Target, a DinB family protein from Actinomycetes: MDEQCEHCGFDYGSVASATAARAIRFEAGELADRLAHSDPVAVTRRPGGEWSALEYGGHVRDVLLVQRERVLAARLHSGHTIIPMGRDERVEWREYEGIDAGQLEAEIRMTADWLARSLEAMDEDDWSRTVVYNYPQPATKTLRWLAAHTVHELVHHRQDVERLLDQSR

Starting 70-residue minibinder: DDDWISDEEFDAMDLGGLRSNPAARRTFRTLREIARQEGVSEEEFREFIREYFEEMREAGDFFDDDEDAR

Here is the predicted structure of the unmutated complex.
């Protein structure tokens, strides 16, 4: 087992908790703000068949919910194979149709806070627990990885929302 | 003024081609800003980033954006 950094005593579990939880709240909040402070018509447009800004927002809310359940499941029993969320299917099923942007903002902030608090409650053993993540192919991933991957998802989709709303003028 | 790992330094780490991956760079920038605000030292952050992205590289993450959400 790798030791802590001999030079500085760096504790990767503590840094991951402080960094990921804050990043999740920050990125989710910025995306949610953009949706709520944009033209209500603009957030519903699907240019060229791409998801609308509102659909990206609904997806992000659902990612936050799904990732929290995966974290909690791993804390109960390490190594569980995740159940795919059905990202494309949720859009095809019109799960996000008719959602008010202001309501969605509140939902994004709430689900981000729920996940962030679950991460903040984790100790060193928890961060090393795993899931089997099935993209691009099945692989065992630590909860450290899962939290950082969630940050990546939020960053990516914030840029999607901003691009769509900057272009819909 | 920057005492922190710059975008140029991140690219120079050459973490298995991650320097050409826009999603990996965006994640790096977000983690850097948060760590700076939380008071993590630059040395502590550099070690964290190296280990974090090395683990992702070994798992094949960040190299295929066709399905970016789960």
């Amino acid at each position: 087992m790798d030791e802590q950094c001999e030079h500085c005593g760096f504790d990767y579990g503590s840094v991951a908790s402080a960094t990921a939880a804050r990043a999740i709240r920050f990125e989710a909040g910025e995306l949610a703000d953009r949706l709520a402070h944009s033209d209500p018509v603009a957030v519903t447009r699907r240019p060229g068949g791409e998801w609308s800004a509102l659909e990206y927002g609904g997806h992000v809310r659902d990612v936050l919910l799904v990732q929290r359940e995966r974290v909690l499941a791993a804390r109960l029993h390490s190594g569980h194979t995740i159940i795919p969320m059905g990202r494309d299917e949720r859009v095809e099923w019109r799960e996000y149709e008719g959602i008010d942007a202001g309501q969605l903002e509140a939902e994004i902030r709430m689900t981000a806070d729920w996940l962030a608090r679950s991460l903040e409650a984790m100790d060193e053993d928890d961060w090393s627990r795993t899931v089997v993540y099935n993209y691009p192919q099945p692989a065992t991933k630590t909860l450290r990885w899962l939290a950082a991957h969630t940050v990546h998802e939020l960053v990516h989709h914030r840029q999607d929302v901003e691009r769509l709303l900057d272009q819909s003028r | 003024d920057d005492d922190w790992i710059s975008d140029e330094e991140f690219d120079a780490m050459d973490l298995g081609g991650l320097r050409s991956n826009p999603a990996a760079r965006r994640t790096f920038r977000t983690l850097r800003e948060i760590a700076r605000q939380e008071g993590v030292s630059e040395e502590e952050f550099r070690e964290f980033i190296r280990e974090y992205f090395e683990e992702m590289r070994e798992a094949g993450d960040f190299f295929d954006d066709d399905e970016d959400a789960r």

The site comprised mainly helical surfaces of the target, around residues 12–27, 59–70 and 144–159, with adjoining strands and loops. All structures and binding effects were calculated, not determined experimentally. The starting design, which could not be confidently placed on the target, was the first reference. Substitutions always refer to the binder.

## Mutant 1

Incorporating p.Arg19Glu + p.Ala23Met + p.Thr30Val reduced predicted affinity. The mutant reversed a loop charge and made helix 2 more hydrophobic, but its position remained uncertain, so no contact explained the decline.

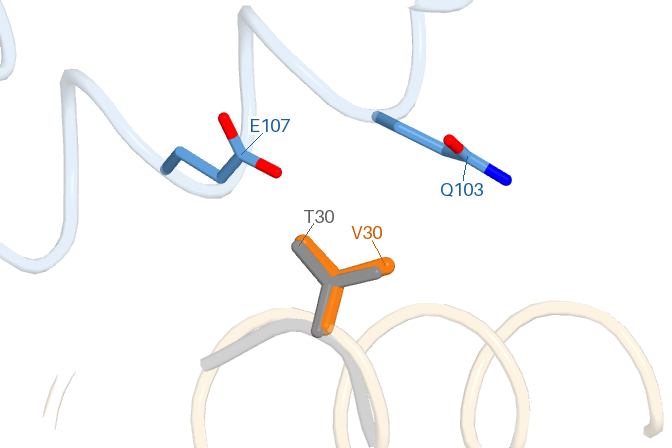
The p.Thr30Val site with target Gln103 and Glu107, the old binder overlaid on the new pose (old side chain gray, new orange, target blue). Only one of the repeated predictions is pictured each time, with dashes for its possible hydrogen bonds; only those that persist from model to model count as bonds in the text.

## Mutant 2

The substitutions p.Glu51Leu + p.Gly60Trp + p.Arg70Met left a weaker predicted binder. Adding hydrophobic groups to helix 3 and the tail produced no reliable interface to interpret.

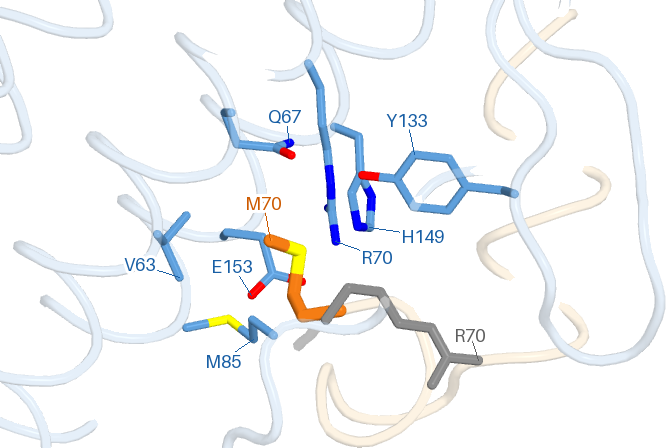
The p.Arg70Met site with target Val63, Gln67, Met85 and His149.

## Mutant 3

With p.Gln37Ser + p.Tyr52Asp + p.Asp68Glu in place, the binder plausibly bound worse, as modelled. Helix 2 received a shorter side chain, helix 3 lost an aromatic ring and a tail acid was lengthened. Placement was again unresolved, and the starting design remained the reference.

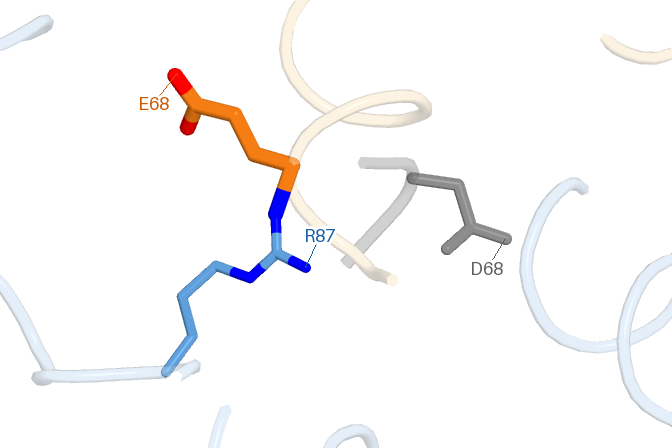
The p.Asp68Glu site with target Arg87, the old binder overlaid on the new pose.

## Mutant 4

Incorporating p.Ala23Met + p.Thr27Val greatly boosted predicted affinity. A defined pose emerged, with Met23 of helix 2 lying against target His152, Val155, His156 and Gln159, and Val27 against target His152 and Val155. Methionine's reach and the exchange of a hydroxyl for a methyl probably suited this partly nonpolar patch. Met23 had not sufficed in mutant 1, suggesting a role for Val27, although neither was tested alone. This became the reference.

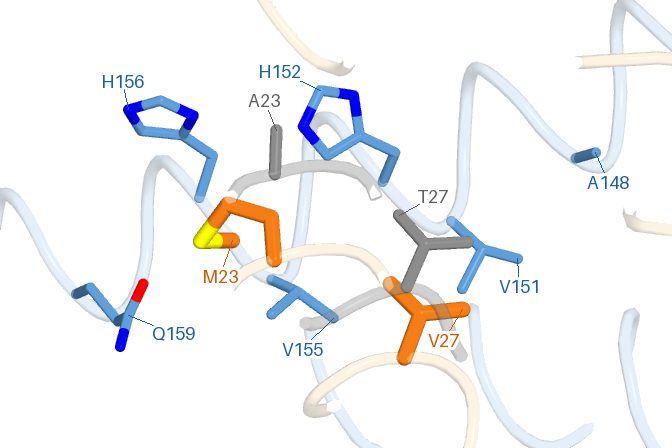
The p.Ala23Met + p.Thr27Val sites with target His152, Val155, His156 and Gln159.

## Mutant 5

The set p.Thr30Glu + p.Met56Glu + p.Phe63Pro left a far weaker predicted binder. The pose became uncertain. In the reference, Thr30 had hydrogen-bonded to target Glu27, Met56 of helix 3 had rested on target Trp145, Ala148 and His149, and Phe63 had grazed target His152. Acid–acid repulsion at position 30 and a charge replacing nonpolar packing at 56 were both possible causes.

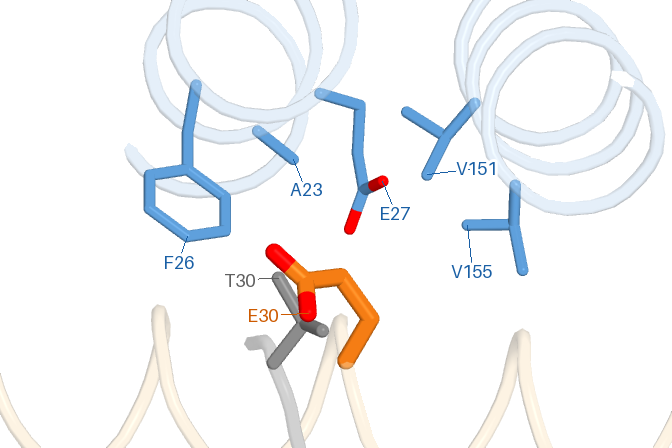
The p.Thr30Glu site with target Ala23, Phe26 and Glu27.

## Mutant 6

With p.Arg19Glu + p.Arg26Ala + p.Glu51Asn in place, the binder plausibly bound better in the model. Arg26 had lain on target Val155 and Gln159, close to target Arg158. Alanine gave up most of that packing but may have relieved repulsion. Asn51 kept target Tyr12 and lost Phe10, while position 19 made no persistent contact. Binder Glu55 gained a salt bridge to target Arg144, and binder Asp68 a hydrogen bond to target His59. All three substitutions were retained.

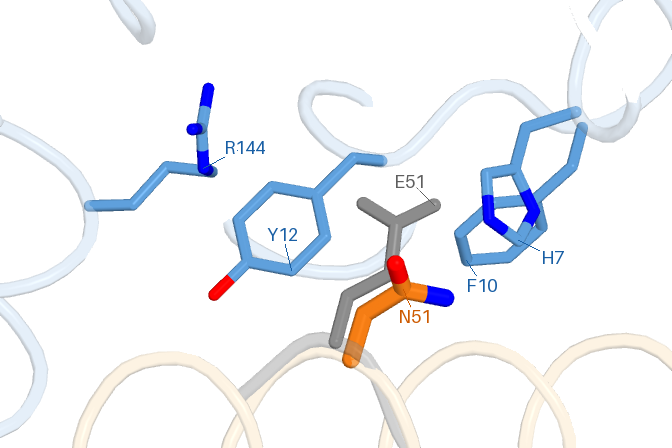
The p.Glu51Asn site with target Phe10, Tyr12 and Arg144.

## Mutant 7

Incorporating p.Glu47Gln + p.Asp68Glu lowered predicted affinity. Gln47 in helix 3 still met target Phe10 but lost the hydrogen bond to target His7. Asp68 had hydrogen-bonded to target His59 and His157 and paired with target Arg87, whereas Glu68 only brushed target His149 and Glu153. The longer acid may have fitted that polar arrangement poorly.

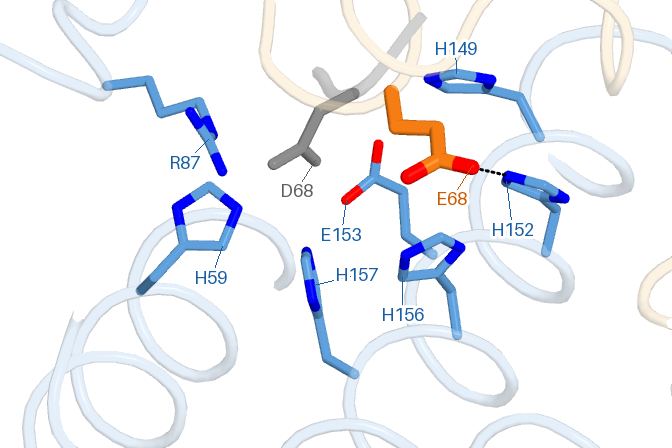
The p.Asp68Glu site with target His59, Arg87, Glu153 and His157.

## Mutant 8

The set p.Ala59Ile + p.Asp68Asn + p.Arg70Met left a weaker predicted binder. Ile59 kept target Trp145 but lost alanine's backbone hydrogen bond to target Lys141. Neutral Asn68 lost the histidine bonds and the salt bridge to target Arg87. Met70 touched target Met85 without arginine's backbone bonds to target Met85 and Tyr133. The pose also shifted, bringing helix 2 from target Thr19 toward Phe26, which obscured the individual effects.

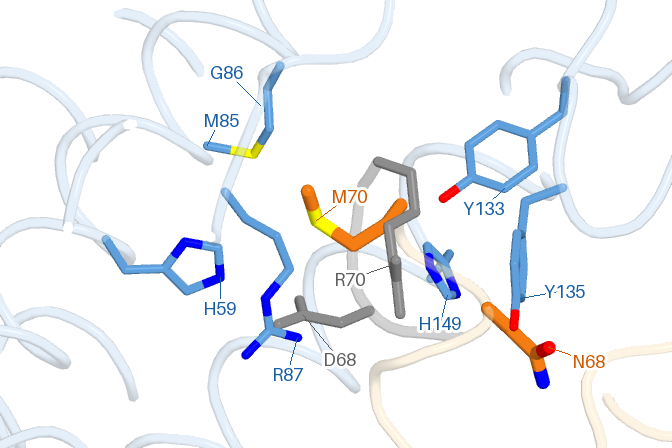
The p.Arg70Met + p.Asp68Asn sites with target His59, Met85, Arg87 and Tyr133.

## Mutant 9

With p.Ser20Asp + p.Thr30Val + p.Asn51Glu in place, predicted binding improved. Restored Glu51 regained target Phe10 and formed a salt bridge to target Arg144 as binder Glu55 lost its own. Val30 still packed against target Glu27, suggesting that threonine's hydrogen bond was dispensable. Loop position 20 made no lasting contact. This became the reference, in which binder Asp68 lay near target Glu153 without its earlier polar bonds.

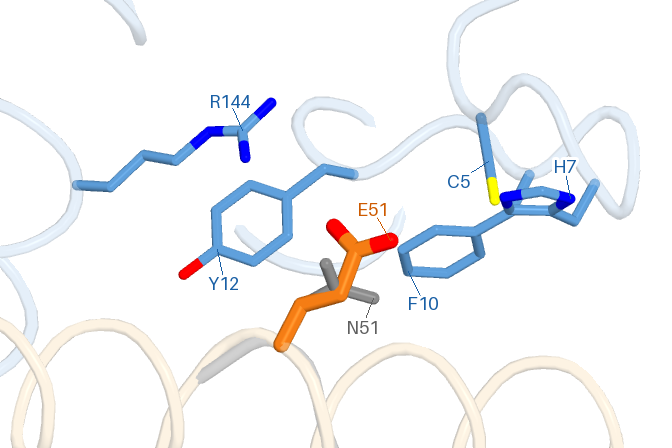
The p.Asn51Glu site with target Phe10, Tyr12 and Arg144.

## Mutant 10

Incorporating p.Ala35Pro + p.Asp68Tyr + p.Arg70Tyr sharply reduced predicted affinity. Tyr68 reached target Tyr133 and His149, and Tyr70 reached target Met85 and Arg87 but lost the backbone pairing with Met85. Proline, which cannot donate a helical hydrogen bond, may have distorted helix 2. Consistent with this, binder Glu38 lost its salt bridge to target Arg22, and binder Leu31 left target Thr19.

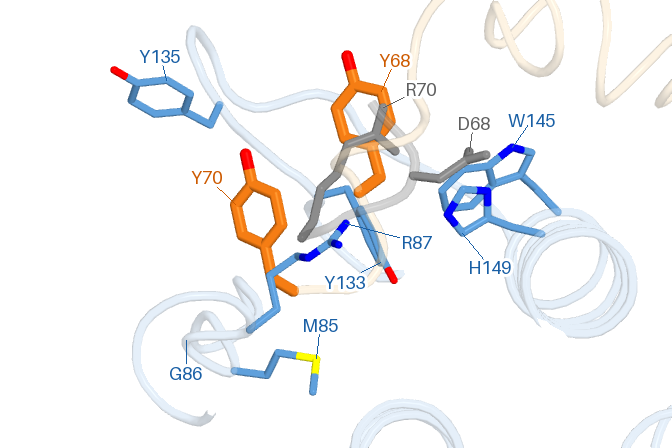
The p.Arg70Tyr + p.Asp68Tyr sites with target Met85, Arg87, Tyr133 and His149.

## Mutant 11

The pair p.Ile34Val + p.Asp68Glu left an about equally good predicted binder. Val34 in helix 2 preserved isoleucine's contacts with target Thr19, Arg22 and Ala23. Either acid at position 68 lay near target Glu153, so, unlike in mutant 7, there was apparently no network to lose. The reference was unchanged.

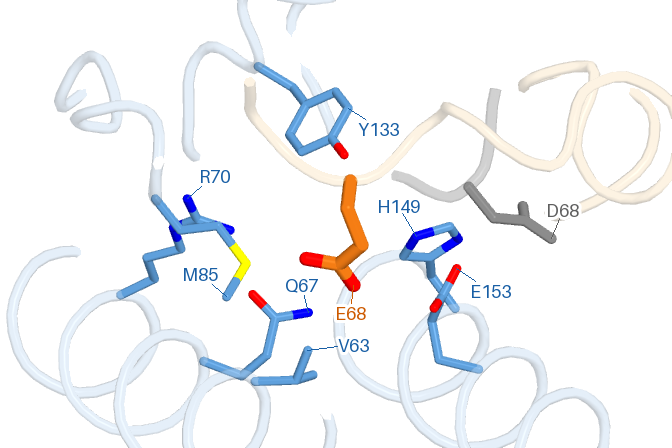
The p.Asp68Glu site with target His149 and Glu153, the old binder overlaid on the new pose.

## Mutant 12

With p.Tyr52Ile + p.Ala59Leu + p.Arg70Val in place, the binder was expected to bind far worse. Ile52 still touched target Ala148 but could not reproduce tyrosine's hydrogen bond to its backbone. Leu59 remained on target Lys141 and Trp145, while Val70 only skimmed target residues 84–86. Their backbone bonds, to target Lys141 and Met85 respectively, disappeared. Nonpolar contact probably failed to compensate for the lost hydrogen bonds.

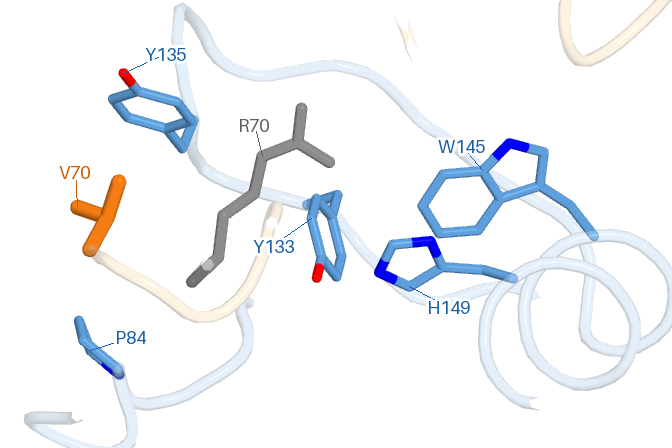
The p.Arg70Val site with target Pro84, Tyr133 and Tyr135.

## Mutant 13

Incorporating p.Glu51Trp + p.Asp68Tyr greatly reduced predicted affinity. Trp51 met target Ala16 and Arg144 but gave up the salt bridge and the packing on target Phe10 and Tyr12. Binder Phe48 also left both rings, suggesting that the bulky indole disturbed the seating of helix 3. Tyr68 made only glancing contacts.

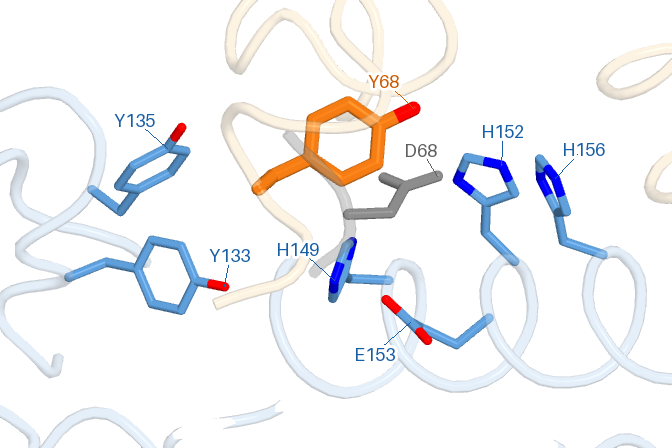
The p.Asp68Tyr site with target Tyr133, His149 and Glu153.

## Mutant 14

The set p.Ala35Leu + p.Phe53Arg + p.Asp66Glu left a much weaker predicted binder. No dependable pose remained. Ala35 and Asp66 had scarcely touched target Thr19 and Tyr135, respectively, and Phe53 had no steady target partner, so contacts did not explain the loss. Phe53, in helix 3, may instead have supported the binder's own fold.

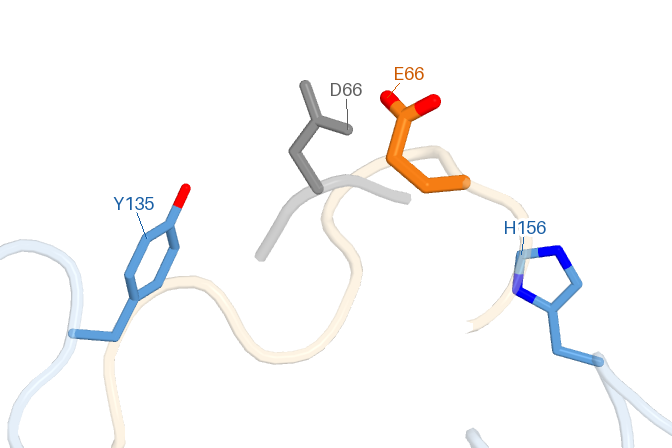
The p.Asp66Glu site with target Tyr135 and His156, the mutant overlaid on the reference pose.

## Mutant 15

With p.Phe48Met + p.Glu55Lys + p.Phe63Met in place, modelled binding was far worse. The binder could no longer be placed reliably. Phe48 had nestled against target Phe10, Tyr12, Val15 and Ala16, and Phe63 against target His152. Glu55 had hydrogen-bonded to target Thr142 beside Arg144. Losing two aromatic rings and putting lysine next to an arginine could each have contributed.

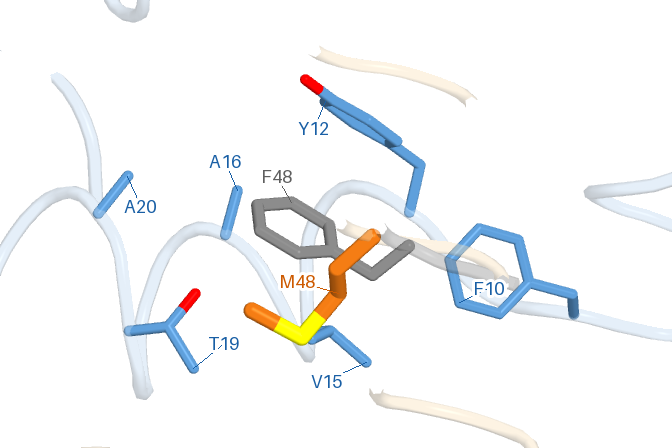
The p.Phe48Met site with target Phe10, Tyr12, Val15 and Ala16, the mutant overlaid on the reference pose.

## Mutant 16

Incorporating p.Glu44Leu + p.Arg70Leu boosted predicted affinity. Leu44 in helix 3 packed against target Phe10, which glutamate had only grazed. Terminal Leu70 left target Tyr135 and settled among target Val63, Gln67, Met85, His149 and Glu153. It kept the backbone pairing with Met85 and added a backbone bond to target Arg70. The salt bridge to target Arg144 passed from binder Glu51 back to Glu55. Both leucines probably added useful nonpolar burial, and both were retained.

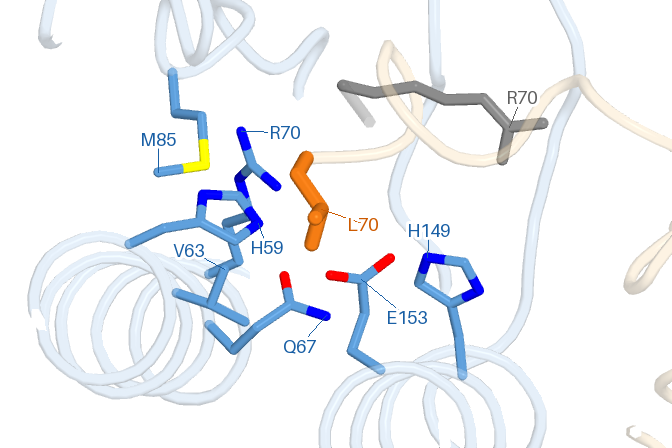
The p.Arg70Leu site with target Val63, Gln67, Met85, His149 and Glu153.

## Final design and target preferences

Mutant 16 was the best design overall, with a confidently modelled interface and far better predicted binding than the start. It carried p.Arg19Glu + p.Ser20Asp + p.Ala23Met + p.Arg26Ala + p.Thr27Val + p.Thr30Val + p.Glu44Leu + p.Arg70Leu.

Final sequence: DDDWISDEEFDAMDLGGLEDNPMARAVFRVLREIARQEGVSEELFREFIREYFEEMREAGDFFDDDEDAL

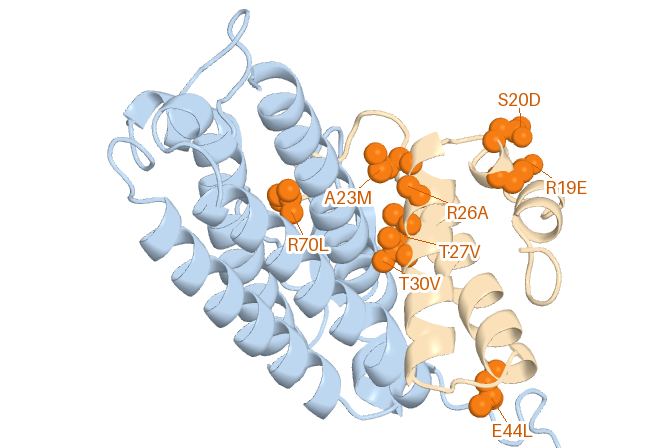
The final complex, with the target pale blue, the binder pale orange and side chains differing from the start as orange spheres.

Because substitutions came in groups, individual preferences remained inferences. The predictions favored nonpolar side chains at three sites: binder Met23 and Val27 on the target helix around Val155, binder Leu44 and Phe48 against target Phe10, and binder Leu70 beside target Val63 and Met85. Shape appeared to matter at position 70, since mutants with methionine, tyrosine or valine there fared worse. Binder position 34 accepted isoleucine or valine against target Thr19 and Ala23.

Favored polar partners were acids at binder positions 51 and 55 near target Arg144, binder Glu38 opposite target Arg22, and binder Tyr52 bonded to the backbone of target Ala148. A small residue at binder position 59 preserved the backbone bond to target Lys141. The predictions argued against like charges facing target Glu27, Arg144 or Arg158, a charge replacing binder Met56, proline within helix 2, bulky aromatics at binder positions 51 and 68, and removal of binder Phe48 or Phe53.